The starting design was a 64-residue minibinder, modelled with its first helix lying along the chemotaxis protein CheW from Planctomycetota.

Target sequence: MTSNGEGNPSTDSSSSGQEAYCTFRVSELLFGVAVRQVQEVLRSQRTTRVPLAPFSVHGLMNLRGQIVSAIDLRKQLGLDSLTKEQSDAMNVVIRTEDGPTSLMVDEIGDVIAVQSDRFETPPETLQGPPRELIRGAFKLENELLLILDTSCVIKFAA

Starting binder: PPKYEKKYNYKKVKGLIGILAEISKKMVERDYREEHGKEKKFKIEIEVDYEKNIVTIIFIGIPN

A model of the two together, with the target as the first chain:
């Protein structure tokens, strides 16, 4: 909808206390992306496989006439490869500079508001693609909320 | 004596164990500082039960 300009009342620095994340599960881990980056969340979508596509690209989706890449986050994160039929996957469609991209996930979670100053980054001594895909985390009562670096997700699917 | 544990299914998180451990250590240290008003360092111990596919990440306070 067209609520972007009207739905943004906070512009001063004193309002940086909370941030909202759209959350989702990949395997047993809870991930999030900033709500403002999420275009929409969709139930199972049919995808068309692309020969020779990058490793983590599951295929292409037709989103209301627009062709959108579907990225398999489980593969990109190097998580255990549980057999997951396409019809069971959920889609988190994010906005990017090059248009929307779909993140295939196992389950959709709640939108969670967290205090931005509680964000913890991984130590710089960790290396490798899984580390680069995770900006950091917030501690929730019973688990971590892992924040994806969506720029890296897109980069590694290119 | 400060000691914390987190358990995960090893097969479901294996490639991320290092990241989970290191971020959690920073949070344990922060939580300790906020609760007790002073710094405390923690070491990490990792135990894996391959029969049950459980990895336990243990955070143990280091003596001063």
């Amino acid at each position: 909808m067209t609520s972007n300009g009207e739905g943004n009342p906070s512009t001063d620095s004193s309002s940086s206390g909370q941030e909202a994340y759209c959350t989702f599960r990949v395997s047993e881990l809870l991930f999030g992306v900033a709500v403002r980056q999420v275009q929409e969340v969709l139930r199972s979508q049919r995808t068309t496989r692309v020969p020779l596509a990058p490793f983590s690209v599951h295929g292409l989706m037709n989103l209301r006439g627009q062709i959108v890449s579907a990225i398999d986050l489980r593969k990109q994160l190097g998580l255990d490869s549980l057999t997951k039929e396409q019809s069971d996957a959920m889609n988190v469609v994010i906005r990017t500079e090059d248009g929307p991209t779909s993140l295939m996930v196992d389950e959709i979670g709640d939108v969670i508001a967290v205090q931005s100053d509680r964000f913890e980054t991984p130590p710089e001594t960790l290396q490798g693609p899984p580390r680069e895909l995770i900006r950091g985390a917030f501690k929730l009562e019973n688990e971590l909320l892992l924040i994806l670096d969506t720029s890296c997700v897109i980069k590694f699917a290119a | 004596p400060p000691k914390y544990e987190k358990k995960y299914n090893y097969k479901k998180v294996k490639g991320l164990i290092g990241i989970l451990a290191e971020i959690s250590k920073k949070m344990v240290e922060r939580d300790y500082r906020e609760e007790h008003g002073k710094e405390k360092k923690f070491k990490i111990e990792i135990e894996v039960d391959y029969e049950k596919n459980i990895v336990t990440i243990i955070f143990i306070g280091i003596p001063n």

At one end, the binder's first strand and the start of its helix met the target's Ser27, Glu28 and Leu29. In the middle, binder residues Leu16, Ile19, Leu20, Ile23 and Met27 covered a largely nonpolar surface that included the target's Leu29, Pro122, Ile134, Ala137, Leu144 and Leu146. At the far end, the binder's Lys26, Arg30, Asp31 and Glu34 formed salt bridges with a charged patch made of the target's Arg118, Glu120 and Lys139. All structures and outcomes here were computed rather than measured, and real binding may differ.

## Step 1: Lys11 and Lys12

Lys11 to Arg with Lys12 to Arg sent predicted binding far below that of the starting design, the first incumbent. In the binder's helix, Lys11 had only grazed the target's Asp80, while Lys12 had made a backbone hydrogen bond to the target's Ser27 and rested against Glu28. The variant could not be placed reliably. Both mutations kept the positive charge, so arginine's broader tip may have been a poor fit at either site.

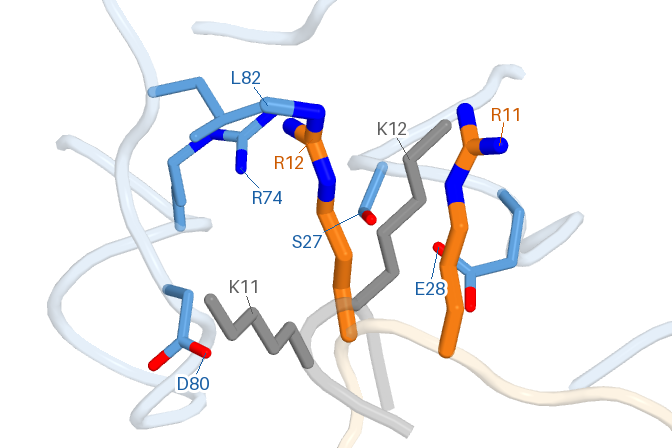
Binder mutations Lys11 to Arg and Lys12 to Arg, old side chains gray and new ones orange, with target residues including Ser27, Glu28 and Asp80 in blue. In every panel, a dashed line is a polar contact in that particular model; the discussion ignores those that don't recur across predictions.

## Step 2: Val13

Val13 to Phe left the design a much weaker binder in the prediction. Early in the helix, valine had nestled against the target's Glu28 and Leu29. No dependable binding position emerged with phenylalanine, perhaps because the ring needed more room than the site offered.

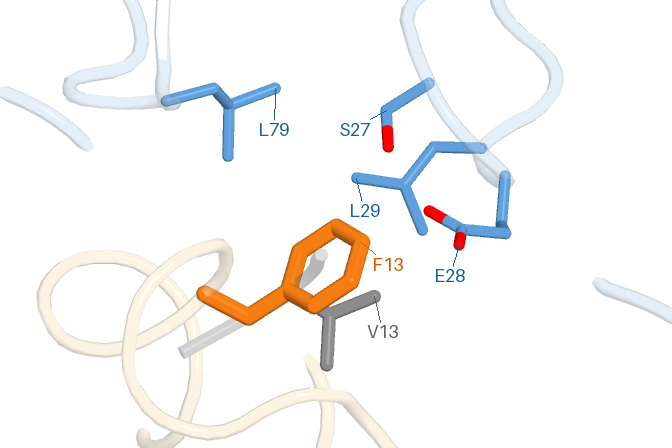
Val13 to Phe beside the target's Ser27, Glu28, Leu29 and Leu79.

## Step 3: Tyr8 and Lys26

Relative to the incumbent, Tyr8 to Arg with Lys26 to Arg made a poorer predicted binder. The strand residue Tyr8 had leaned on the target's Leu29. Lys26, in the helix, had paired with the target's Glu120, hydrogen bonded to Thr121 and touched Pro123. The variant's placement was uncertain, and the effects of the two mutations could not be separated.

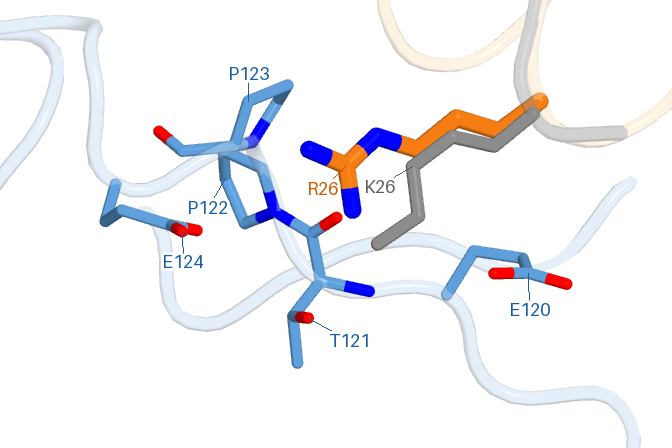
Lys26 to Arg, overlaid on the earlier design's pose, near the target's Glu120, Thr121 and Pro123.

## Step 4: Met27

In modelled binding, the Met27 to Glu variant was severely impaired. Methionine had reached from the helix to the target's Glu120, Ala137, Phe138, Lys139 and Leu144. The variant found no convincing fit, plausibly because it put a negative charge against nonpolar groups and close to the target's acidic Glu120.

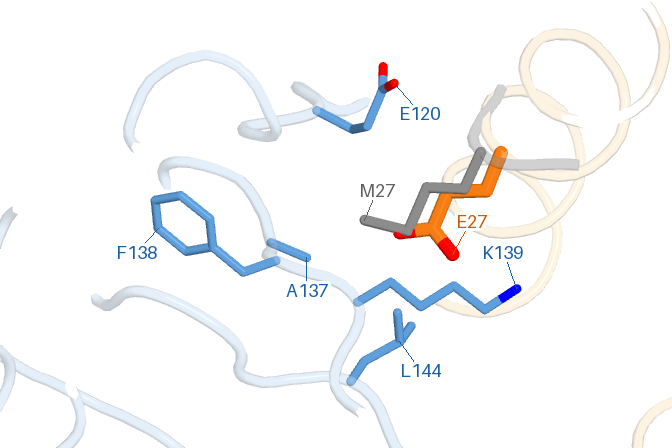
Met27 to Glu among the target's Glu120, Ala137, Lys139 and Leu144.

## Step 5: Ile23

With Ile23 to Leu, the binder was predicted to hold the target much more tightly. Isoleucine, in mid-helix, had touched the target's Pro122, Gly136 and Ala137, whereas leucine met Thr121, Pro122 and Ala137. Elsewhere, the binder's Lys14 reached the target's Leu79, although binder Lys26 lost a hydrogen bond to target Thr121 and binder Asp31 lost its salt bridge to target Arg118.

Leucine branches farther from the backbone than isoleucine and generally suits helices better, which may have helped it settle between the target's loop and strand. This variant became the incumbent.

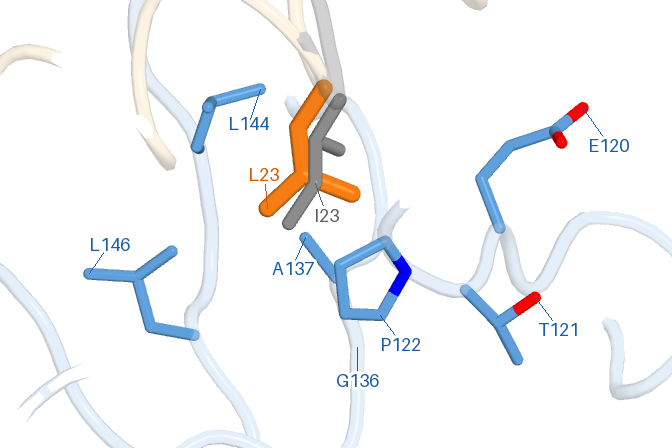
Ile23 to Leu beside the target's Thr121, Pro122, Gly136 and Ala137.

## Step 6: Lys12

Introducing Lys12 to Leu gave much looser predicted binding. Lysine had lain against the target's Glu28, with a backbone hydrogen bond to Ser27, and the variant had no trustworthy placement. Leucine retains the same backbone groups, so the loss of positive charge beside the acidic residue was a possible cause.

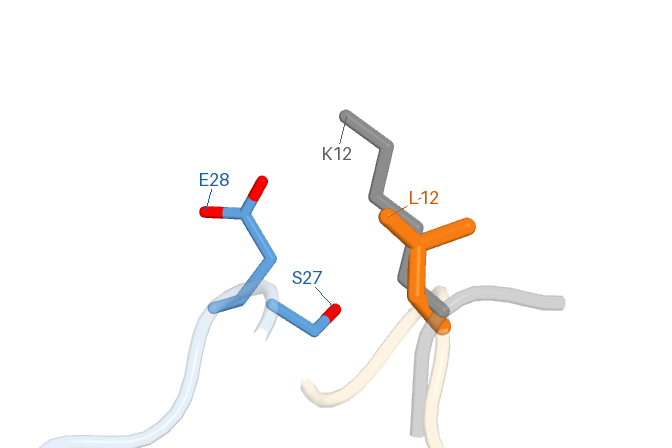
Lys12 to Leu next to the target's Ser27 and Glu28.

## Step 7: Ile19 and Met27

Ile19 to Met with Met27 to Glu brought computed binding sharply down from the incumbent's. The binder's Ile19 had fitted against the target's Pro122, Leu126, Arg131 and Ile134, and Met27 against the patch around target Ala137. The new complex was poorly defined. Glu27 had already been damaging alone, so little could be concluded about Met19.

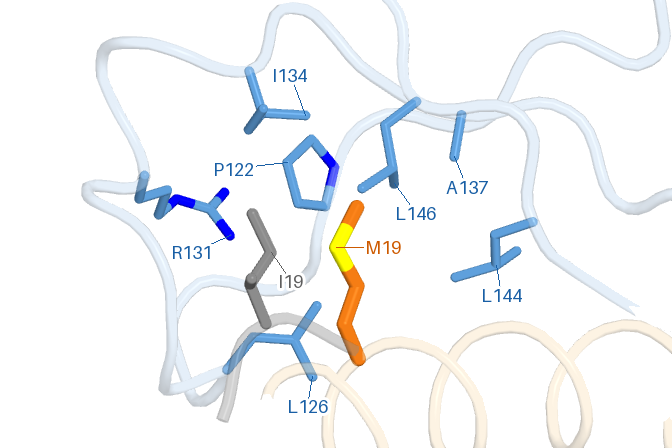
Ile19 to Met among the target's Pro122, Leu126, Arg131 and Ile134.

## Step 8: Asn9 and Leu20

Asn9 to Arg with Leu20 to Tyr left a far weaker predicted binder. On the strand, Asn9 had made a backbone hydrogen bond to the target's Glu28, but arginine found no lasting partner. On the helix, tyrosine kept leucine's contacts with the target's Leu29 and Leu146 and added Leu144.

The binder's Lys26 and Asp31 gained salt bridges, while its Val13, Lys14 and Ile19 lost packing. The larger ring may have shifted the helix, though neither mutation was tested alone.

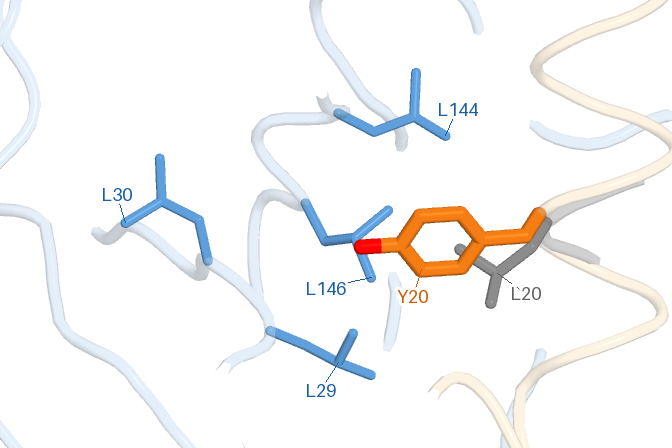
Leu20 to Tyr beside the target's Leu29, Leu144 and Leu146.

## Step 9: Leu20

Compared with the incumbent, Leu20 to Asn made a much poorer binder in the model. Leucine had sat against the target's strand residues Leu29 and Leu146, and with asparagine no reliable arrangement appeared. A short polar amide would probably cover these oily side chains poorly and find nothing on them to hydrogen bond with.

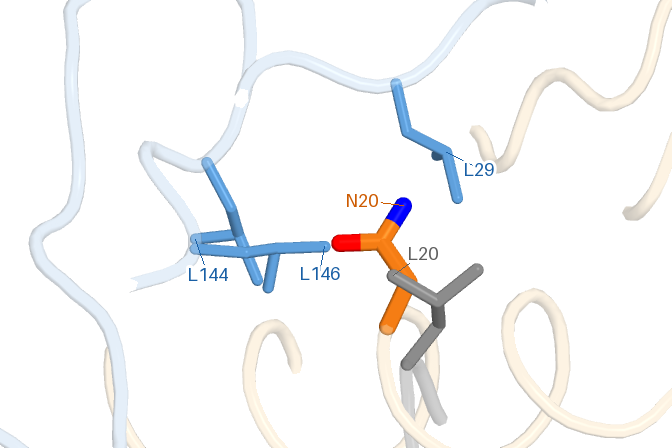
Leu20 to Asn near the target's Leu29, Leu144 and Leu146.

## Step 10: Lys11

Predicted binding was improved in the Lys11 to Tyr variant. Both side chains merely brushed the target's Asp80 at the edge of the interface, and the binder's Lys14 lost its contact with the target's Leu79. The contacts did not explain the gain. Tyr11 joined Leu23 in the incumbent.

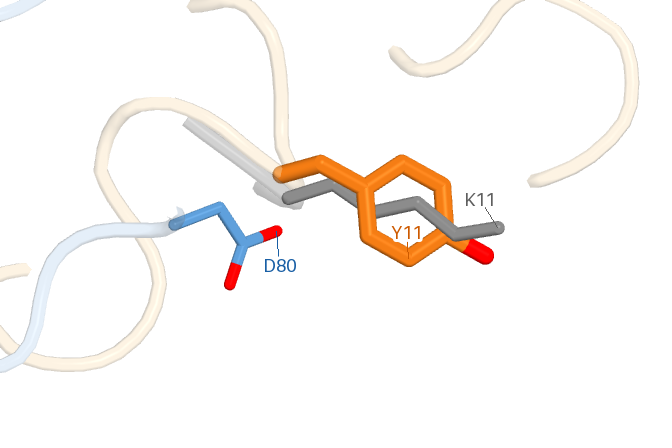
Lys11 to Tyr near the target's Asp80.

## Step 11: Lys26

With Lys26 to Arg, the binder was expected to hold the target far more loosely. Like lysine, arginine hydrogen bonded to the backbone of the target's Thr121 and lay against Pro123. Charge and contacts were both preserved, leaving the drop unexplained.

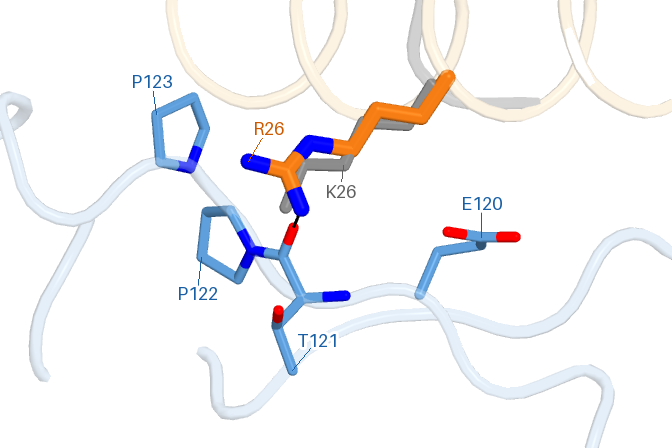
Lys26 to Arg beside the target's Glu120, Thr121, Pro122 and Pro123.

## Step 12: Leu23 and Lys26

Introducing Leu23 to Ile and Lys26 to His produced much looser modelled binding. The incumbent's Leu23 had touched the target's Thr121, Pro122, Gly136 and Ala137, while its Lys26 held the target's loop at Thr121 and Pro123. The variant could not be positioned with confidence. Undoing step 5 probably contributed, and the share due to the shorter, mostly neutral histidine was unknown.

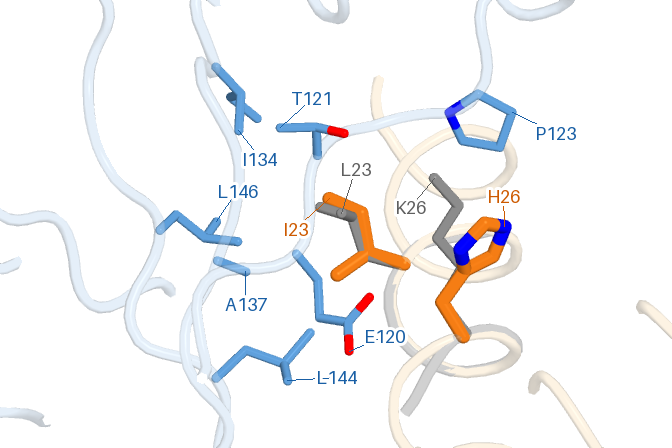
Leu23 to Ile and Lys26 to His near the target's Glu120, Thr121, Pro123 and Ala137.

## Step 13: Leu23

Leu23 to Val took predicted binding far below the incumbent's. Leucine had spanned the target's loop at Pro122 and strand at Ala137, whereas valine gave no well-defined complex. Branched near the backbone like isoleucine, but smaller, it may have lacked both the shape and the reach.

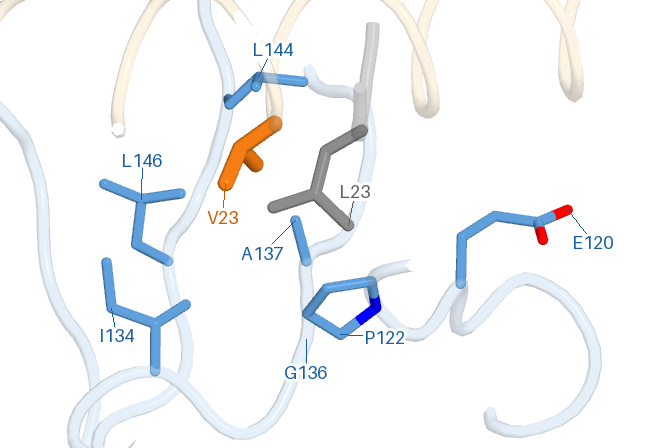
Leu23 to Val, overlaid on the earlier design's pose, with the target's Pro122, Gly136 and Ala137.

## Step 14: Leu16 and Glu22

Leu16 to Phe with Glu22 to Met left the binder weaker in the prediction. Phenylalanine retained leucine's contacts with the target's Leu79, Pro130 and Ile134 and added Leu29, Phe31, Leu77 and Leu146. Farther along the helix, Glu22 had touched the target's Pro123 and Leu126, while methionine kept only Pro123. The wider nonpolar contact did not yield a better design: the ring may have crowded its pocket, or replacing the glutamate may have outweighed any benefit.

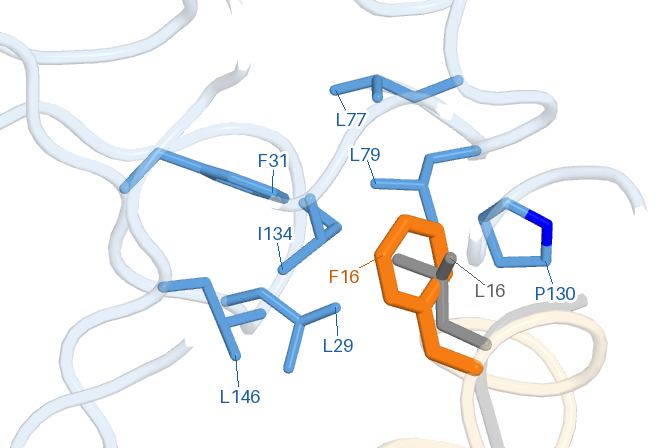
Leu16 to Phe among the target's Phe31, Leu77, Leu79, Pro130 and Ile134.

## Step 15: Leu23

Relative to the incumbent, Leu23 to Gln made a far poorer predicted binder. Leucine's packing around the target's Pro122, Gly136 and Ala137 gave way to an uncertain placement. Glutamine had the length, but burying its amide on this mostly nonpolar surface was probably costly.

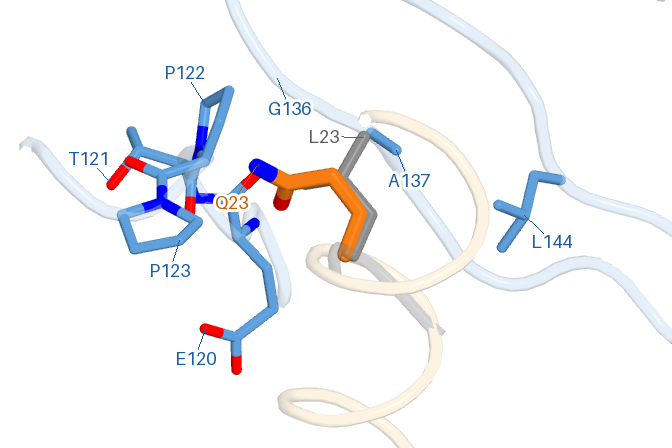
Leu23 to Gln, overlaid on the earlier design's pose, with the target's Thr121, Pro122, Gly136 and Ala137.

## Step 16: Met27 and Arg30

Computed binding was greatly impaired with Met27 to Val and Arg30 to His. Of methionine's partners, valine kept only the target's Lys139, which the binder's Asp31 now also leaned on. Late in the helix, Arg30 had formed a salt bridge with the target's Glu120 and a hydrogen bond to the backbone of Arg118. Histidine still touched and hydrogen bonded to the target's Arg118 but lacked the salt bridge. Either mutation could have been responsible.

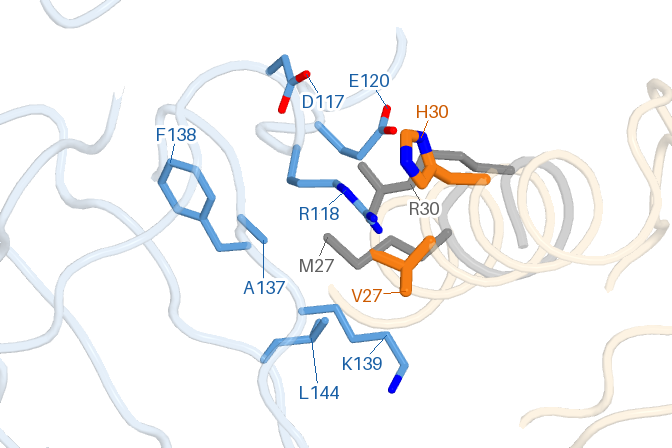
Met27 to Val and Arg30 to His beside the target's Arg118, Glu120, Ala137 and Lys139.

## Step 17: Arg30

With Arg30 to Lys, the design was predicted to bind much more loosely. Lysine preserved the salt bridge to the target's Glu120, but exchanged the packing and hydrogen bond at target Arg118 for a hydrogen bond to the backbone of neighboring Asp117. Charge alone therefore seemed insufficient. Arginine's flat, hydrogen-bonding tip may have suited this loop despite the like charge nearby.

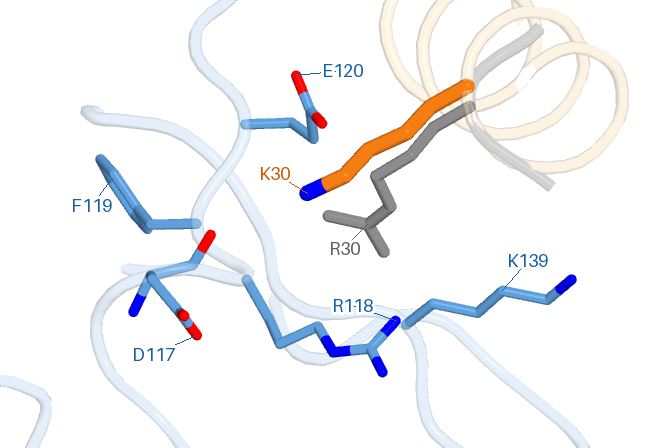
Arg30 to Lys near the target's Asp117, Arg118 and Glu120.

## Step 18: Leu23 and Glu34

Introducing Leu23 to Phe and Glu34 to Arg led to far looser predicted binding. Leucine had occupied the site by the target's Pro122 and Ala137, and glutamate, far along the helix, had paired with the target's Arg118. No credible fit emerged for the variant. An oversized ring and repulsion between the arginines were both plausible causes.

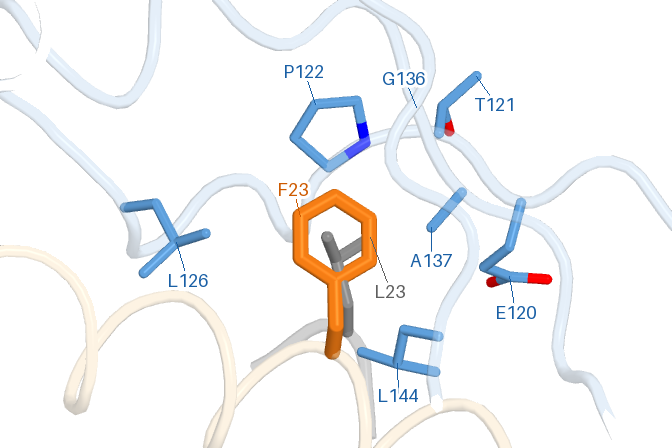
Leu23 to Phe among the target's Thr121, Pro122, Gly136 and Ala137.

## Step 19: Gly18 and Met27

Gly18 to Pro with Met27 to Ile moved predicted binding up from the incumbent's. Glycine had just skimmed the target's Leu126, and proline lightly touched both Leu126 and Arg131. Isoleucine kept methionine's contacts with the target's Glu120 and Lys139 but gave up Ala137, Phe138 and Leu144.

These contacts offered no clear reason for the gain, and proline usually strains a helix. Neither mutation could be credited separately, and both were carried forward.

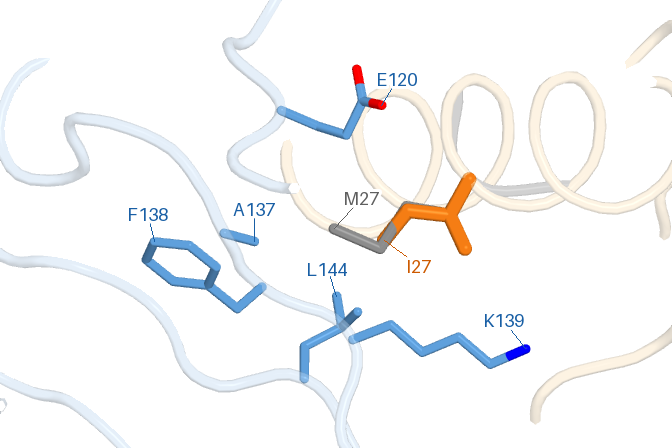
Met27 to Ile beside the target's Glu120, Ala137, Lys139 and Leu144.

## The resulting design

The best design overall came from step 19: PPKYEKKYNYYKVKGLIPILAELSKKIVERDYREEHGKEKKFKIEIEVDYEKNIVTIIFIGIPN

It carried Lys11 to Tyr, Gly18 to Pro, Ile23 to Leu and Met27 to Ile. Its predicted binding was far better than the starting design's, and its interface was modelled with confidence.

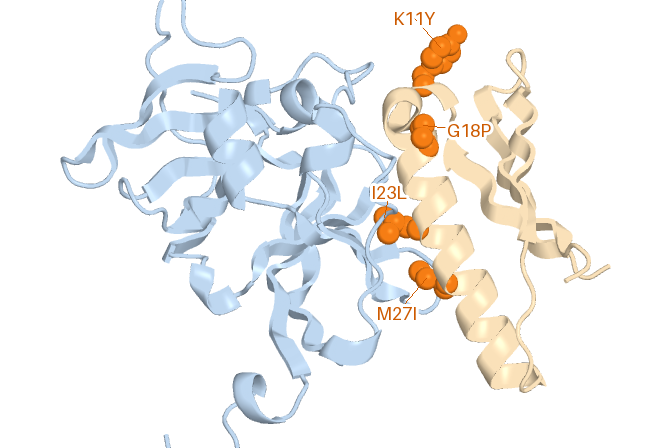
The final complex, with the target pale blue, the binder pale orange and the side chains that differ from the start as orange spheres.

## What the target wanted from a binder

The predictions favored a helix with a nonpolar face built from binder positions 13, 16, 19, 20, 23 and 27. The clearest preference was for leucine at 23, against the target's Pro122 and Ala137, where isoleucine, valine and glutamine all fared much worse. Compact valine at 13 and leucine at 20 suited the surface around the target's Leu29, with the binder's Leu16 and Ile19 covering the target's Ile134. Position 27 accepted methionine, or isoleucine alongside Pro18.

At the polar ends, the predictions favored particular side chains: binder Lys12 beside target Glu28, Lys26 on the backbone of target Thr121, and Arg30 spanning target Arg118 and Glu120. The binder's acidic Asp31 and Glu34 paired with the target's Lys139 and Arg118, respectively. Tyrosine was preferred to lysine at peripheral position 11, for no evident reason.

The changes to avoid, by these predictions, were polar or charged residues at binder positions 20, 23 and 27, and swaps between lysine and arginine at 26 and 30. Every variant that added an aromatic ring to the nonpolar face also ranked lower, although only at position 13 was the ring tested alone.